# Substitutions in a minibinder against a Spirochaetota protein-tyrosine-phosphatase

The target was a protein-tyrosine-phosphatase from Spirochaetota, a type of enzyme that removes phosphate from tyrosine residues.

Target sequence, possibly one domain of the protein: MYNVMFICTGNICRSPLAHAVMEQLVKEQGLEKSVSVDSSGTDAWHSGEMTDSRMRTTAARHGVKVHHRAQRLSAADFAKFNLLLVMDSQNYRNAVSLAKTPQERDKVKMFREFDPQGTGDVPDPWYGDMTDFETVWTMVDRTCRALLDEIKTRI

Starting sequence of the 63-residue minibinder: VSEELRELMRRWIEAYAEDRYDELMTDPALVELNRRIKEDPEVRAEFDRIFEELKEKYGTSKS

Backbone model:
């Protein structure tokens, strides 16, 4: 089983979207027995909250159902997951601060390292409008598709 | 930050907590508040503070 975790700050917008998009792609390609997906946040602020309704609505317009309650990234996740994908530079710094060994630290990568259109942050849409949520959708969908192609070479 | 602005922030947060998506995205006052939060760090900091206060209130009502 190849285990992937997506990580943003609150686990209510960016990482639950990537989680849902990847899960749907895994199912569509018949990879459920080979790839497992989860998501978390670097902050506990929203723990237990359902994914942001604006993000859920945006995803639904694109045929993706998001159903996830926020959880905080824990040190135990470094043992459980092969790849920990952070949405922005601040998420990267916070995630690596929990890693206990160089091997665990090496599991943390910027999500958009897999983006065919270039690296960088996935912007946080929390304070944004509809266009900000659509921008996040476009980046996440594109990047998740390329990411799954890469993961298939590792399984 | 004015008390009028704080009251608008409370309206936003209540709509969010009650999953009133259409209000959040179409009410002119709430849309304008979103823009100000995005652009002004002082407004954003106050919004975050009020959000934390009200999250405790809604959290206790849900348990």

The site combined loops, including target residues W45, H46, E49 and W126 to D129, with helical segments bearing S53, R54, T57, M130 and F133. It thus offered a mix of aromatic, polar and charged groups.

Each mutant was made from the working design, the best binder up to that point, and compared with it. All structures and effects described here are model predictions, plausible but not verified by measurement.

## Y16F and K55V

Binder Y16 in helix 1 lost its hydroxyl, and K55 in helix 4 became a small hydrophobic residue. Their original contacts were unknown because the starting design could not be placed reliably on the target. As a variant of the working design, the mutant was predicted to be a weaker binder and was dropped. Its placement was also uncertain, and neither substitution could be singled out.

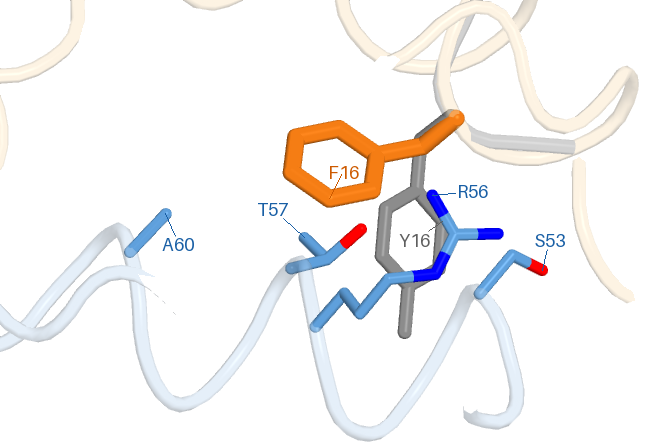
Y16F near target S53, R56 and T57, with the old binder laid onto the new pose; the old side chain is gray, the new one orange and target residues blue. Only one of the repeated predictions is pictured each time, with dashes for its possible hydrogen bonds; the text goes by what most predictions agree on, which may be fewer bonds.

## K55F

Binder K55, with no established partner, was replaced by an uncharged aromatic residue. Predicted affinity declined from that of the working design, so lysine stayed. No dependable pose emerged to explain the decline.

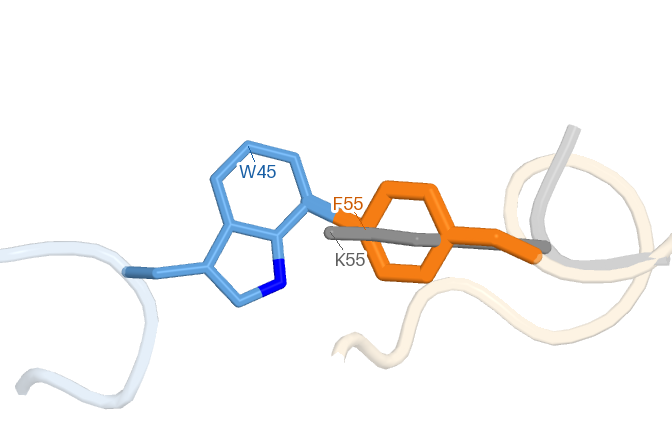
K55F near target W45, with the old binder superposed on the new pose.

## R44W

Binder R44 in helix 4, whose contacts were also undefined, became a bulky tryptophan. The computed binding call was a loss, and the mutant was set aside. The complex remained unresolved, so the cost of added bulk could not be separated from that of lost charge.

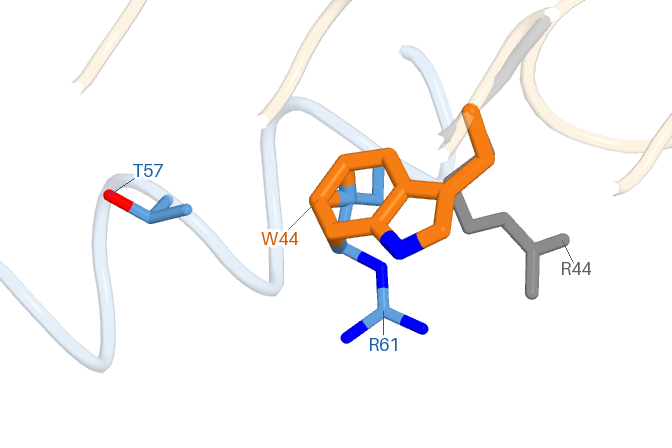
R44W near target T57 and R61, with the old binder superposed on the new pose.

## R44E

The same binder arginine was changed to glutamate, reversing its charge. This variant was modelled as a weaker binder than the working design and was not kept. Its contacts were uncertain, although the result was compatible with a preference for positive charge here.

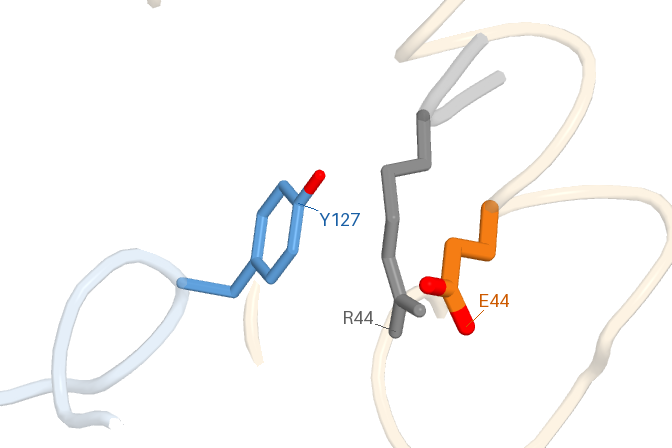
R44E shown with target Y127.

## D48S

Binder D48, one turn further along helix 4 and without known contacts, traded its carboxylate for a hydroxyl. Expected affinity fell, and aspartate was retained. The acidic group may have mattered, but the pose was too doubtful to show how.

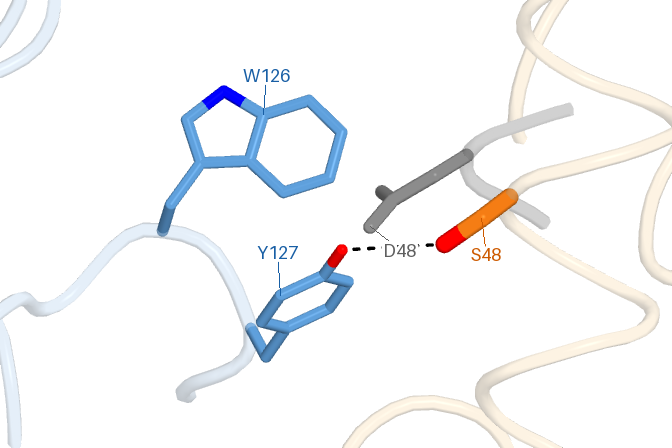
D48S shown with target W126 and Y127.

## R44I

Binder R44 was next replaced by the branched, hydrophobic isoleucine. The predicted effect on binding was a loss, leaving the working design unchanged. No contacts could be assigned; like tryptophan and glutamate, isoleucine removed a flexible, positively charged side chain, a possible common cause.

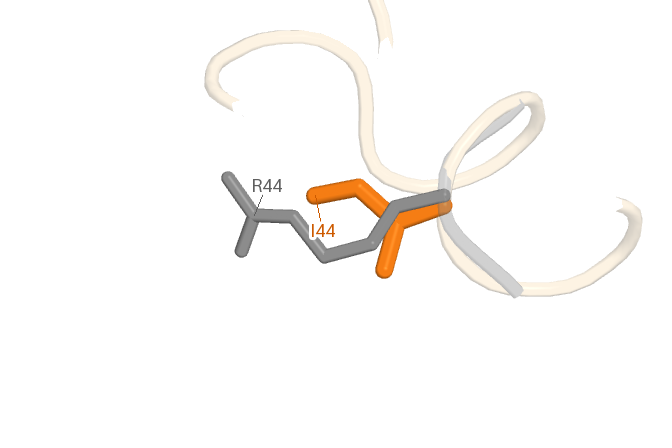
R44I with the old binder superposed on the new pose and no target residue close enough to draw.

## F47Y

A hydroxyl was added to binder F47, a helix 4 residue whose partners were not yet defined. The mutant was predicted to bind more weakly than the working design and was discarded. Burying an unpaired hydroxyl is generally costly, but the uncertain structure could not establish whether that happened.

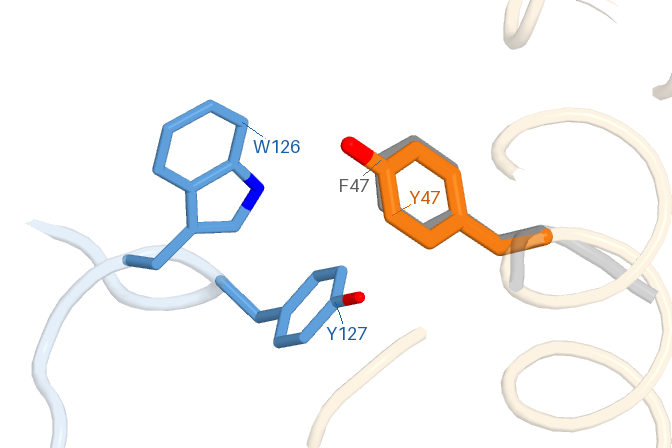
F47Y near target W126 and Y127, with the old binder superposed on the new pose.

## Y21F

Binder Y21 in helix 2, also without assigned contacts, lost its hydroxyl but kept its ring. Computed affinity showed little departure from the working design, which was retained. The pose stayed unsettled, and the hydroxyl appeared to matter little.

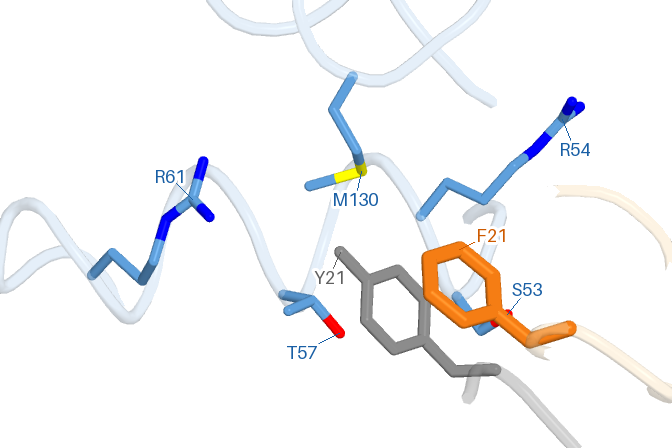
Y21F shown with target S53, R54, T57, R61 and M130.

## Y16F

Binder Y16 was changed to phenylalanine again, this time with K55 intact. The modelled binding call was a loss, so tyrosine stayed. Although no reliable contacts were available, this suggested that the hydroxyl was useful and that its removal could have contributed to the result with K55V.

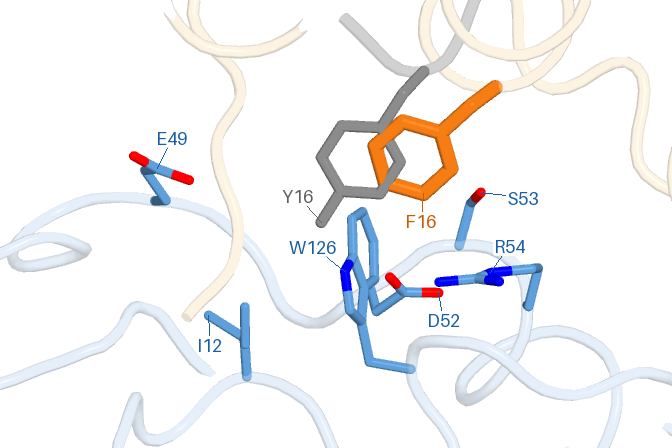
Y16F shown with target E49, D52, R54 and W126.

## W12Q and K55W

Binder W12 in helix 1 became a polar glutamine while K55 became tryptophan; neither had a known partner. The pair was expected to make a weaker binder than the working design and was dropped. With no trustworthy pose, the effect could not be traced to either position.

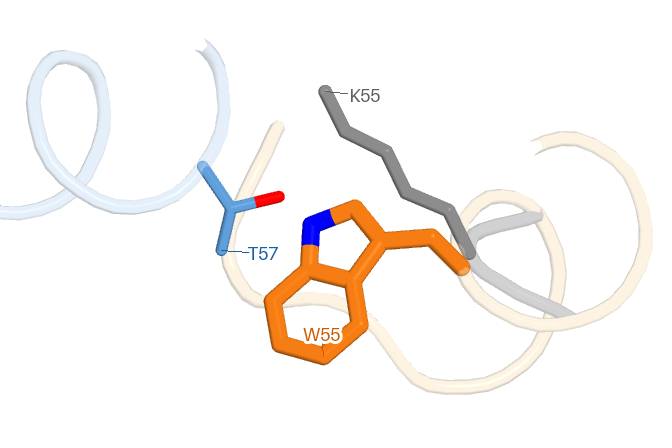
K55W near target T57, with the old binder superposed on the new pose.

## D19E and F47I

Binder loop residue D19 was lengthened by one methylene, and F47 exchanged its ring for an aliphatic branch. Their earlier contacts were undetermined. Predicted affinity declined, and neither substitution was kept. The binder again lacked a settled position, leaving the cause open.

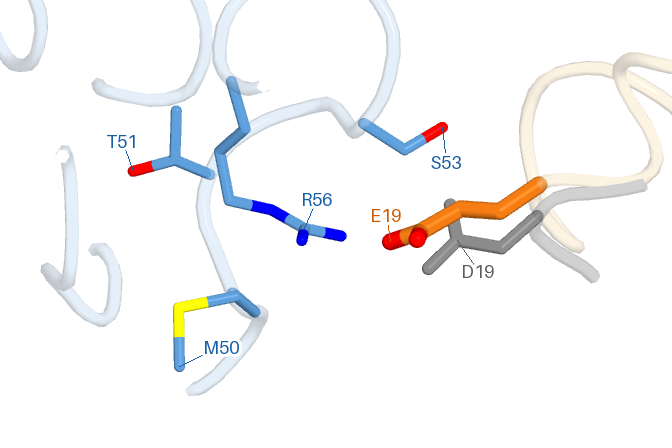
D19E near target T51, S53 and R56, with the old binder superposed on the new pose.

## M25L

Binder M25 in helix 2, with no defined contacts, became leucine, which is also hydrophobic but less flexible. The computed result was a loss of binding strength, and methionine remained. Side-chain shape may have mattered, though no dependable structure supported that reading.

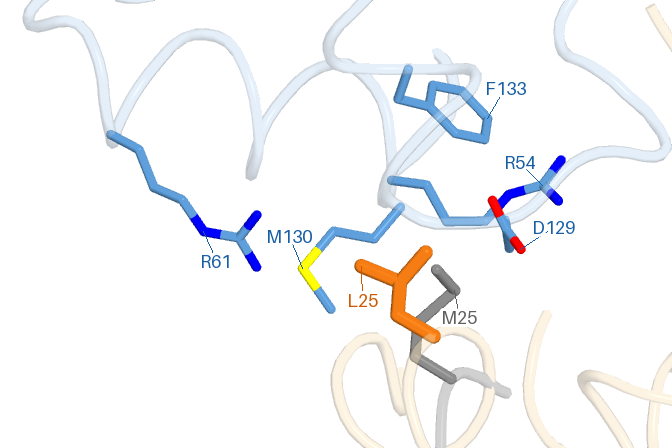
M25L shown with target R54, D129, M130 and F133.

## K55H and S63H

Histidine replaced both binder K55 and the terminal loop residue S63, neither of which had assignable contacts. As a variant of the working design, this mutant was predicted to be a stronger binder, and both substitutions were carried forward.

The binder now adopted a well-defined pose. H55 hydrogen-bonded to target W45 and E49 and rested against W45, whereas H63 made no persistent contact. A compact polar ring may have suited this aromatic and acidic patch better than valine, phenylalanine or tryptophan did. However, the histidines were introduced together, so neither could take sole credit.

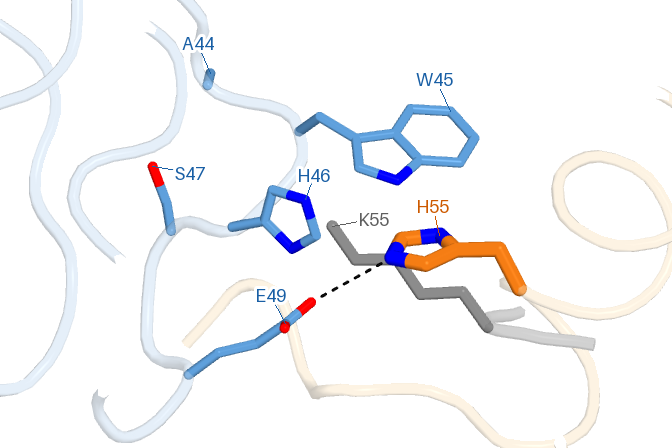
K55H shown with target W45, H46 and E49.

## Y21G

Binder Y21, which lay against target R54 and T57, was reduced to glycine. Predicted affinity improved, and the mutant became the working design.

The G21 backbone hydrogen-bonded to target S53, while binder L24 gained packing against R54 and binder M25 against T57. Binder Y16 lost its hydrogen bond and packing with target D52, and M25 lost contact with target D129. Since removing only the hydroxyl had changed little, the ring itself had probably kept helix 2 from settling against the target.

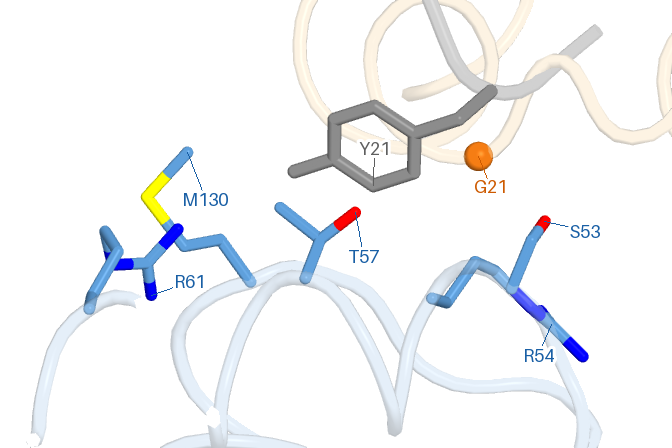
Y21G shown with target S53, R54 and T57.

## R44A

Binder R44, now seen leaning on target Y127, was shortened to alanine. The predicted binding call was a loss, and the substitution was rejected. A44 had no lasting contact with the target, presumably because a methyl group could not reach the tyrosine ring.

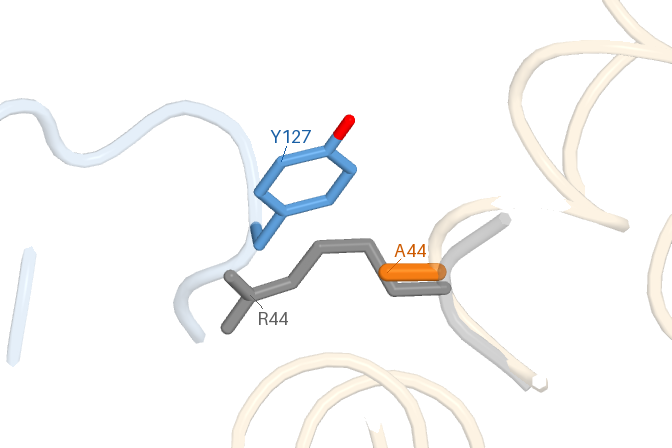
R44A shown with target Y127.

## N34S and R44K

Binder N34 in helix 3, which touched target G128 and hydrogen-bonded to its backbone, became serine. Binder R44, against target Y127, became lysine. The mutant was modelled as a stronger binder than the working design and replaced it.

S34 still touched G128 but bonded to the backbone of Y127, and K44 preserved the packing against Y127. Hydrogen bonds appeared from binder Y16 to target W126 and from binder D19 to target S53, and binder V31 met target D129. The G21 bond to S53 disappeared, as did packing of binder K38 against target Y127 and binder F51 against target W45. The smaller side chains may have let the binder reseat while keeping a positive charge at position 44, but their contributions were not separated.

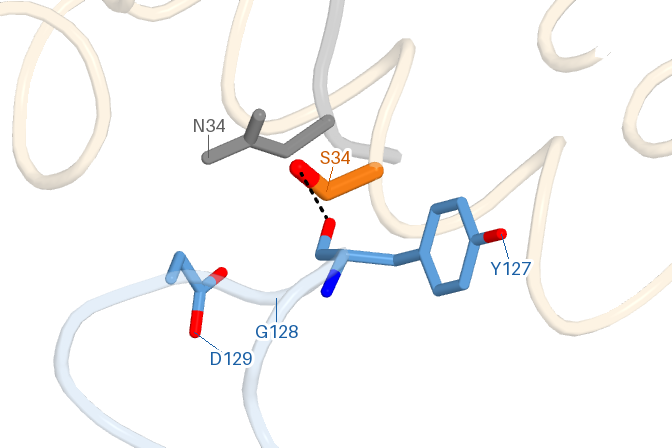
N34S shown with target Y127, G128 and D129.

## H63A

Binder H63, which by now hydrogen-bonded to target D124 and lay against D124 and W126, was changed to alanine. Expected affinity was about that of the working design, and histidine was kept. A63 touched target I12 and W126, so nonpolar packing may have offset the lost hydrogen bond, or the terminal side chain may have contributed little.

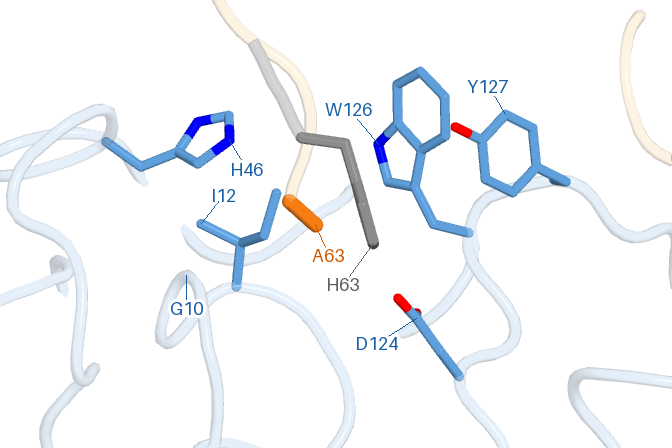
H63A shown with target I12, D124 and W126.

## M25E and S61R

Binder M25, nestled against target R54, M130 and F133, became glutamate. Binder loop residue S61, hydrogen-bonded to target E49, became arginine. The computed binding call was a large loss, and both were discarded.

The binder could no longer be placed reliably. A carboxylate beside M130 and F133 may have been costly to bury, or arginine may have crowded the space that serine occupied. Either or both could have been responsible.

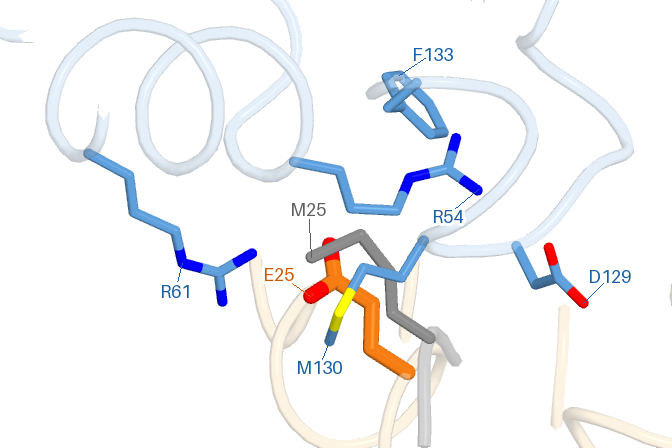
M25E shown with target R54, D129, M130 and F133.

## T60I

Binder T60, in the terminal loop and without a stable target contact, became isoleucine. This variant was predicted to be a far stronger binder and became the working design.

I60 made no stable contact either. Nearby, binder S61 gained a hydrogen bond to the backbone of target W45, and binder H63 gained packing against target Y127. Binder W12 and H55 lost their packing against target R54 and W45, respectively. Isoleucine may have favored a better-fitting tail conformation, although the contacts did not explain the size of the gain.

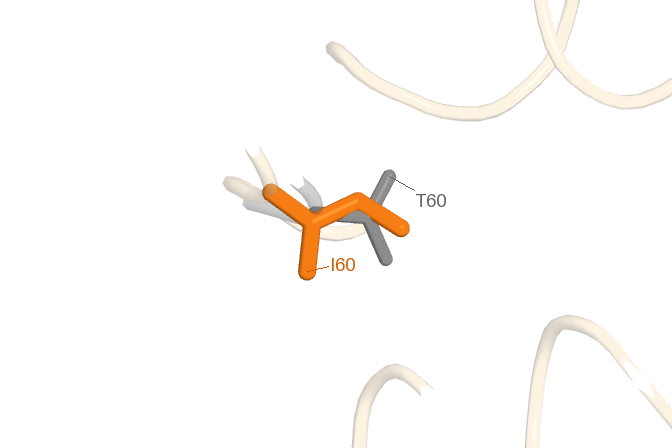
T60I, with no target residue close enough to draw.

## The design with Y21G, N34S, R44K, K55H, T60I and S63H

The best design carried these six substitutions. It had a confidently modelled interface and was predicted to bind far better than the starting design.

Final sequence: VSEELRELMRRWIEAYAEDRGDELMTDPALVELSRRIKEDPEVKAEFDRIFEELHEKYGISKH

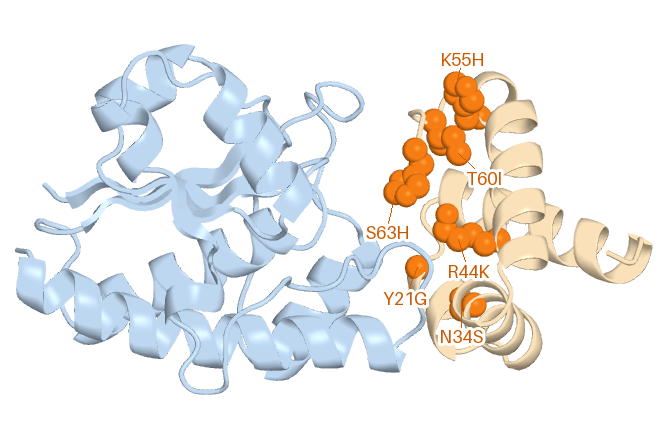
The whole final complex, with the target pale blue, the binder pale orange and side chains that differ from the start as orange spheres.

## What the target wants from a binder

The predictions favored surrounding target W126 and Y127 with aromatic and long side chains. Binder W12, Y16, F47, F51 and H63 lay against W126, while I37, K44, F47, D48 and H63 lay against Y127. Hydrogen bonds from Y16, S34 and D48 supplemented this packing. Tyrosine was preferred to phenylalanine at binder position 16, the reverse at 47, and aspartate to serine at 48, although those comparisons preceded a defined pose. Position 44 favored a long, positively charged residue over alanine, glutamate, isoleucine or tryptophan.

On the target's helical segments, the favored arrangement had glycine at binder position 21, leucine at 24 against R54, and a flexible, hydrophobic methionine at 25 against R54, M130 and F133. Salt bridges joined binder D19 to target R56 and binder K38 to target D132.

In the binder's tail, the models favored isoleucine at 60, apparently through an indirect effect. The small, polar S61 bonded to target W45 and E49, and binder K62 rested on W45. Position 63 tolerated alanine, and H55 was no longer among the final contacts.

The predictions argued against a bulky ring at binder position 21, removing the positive charge at 44, and introducing glutamate at 25 together with arginine at 61.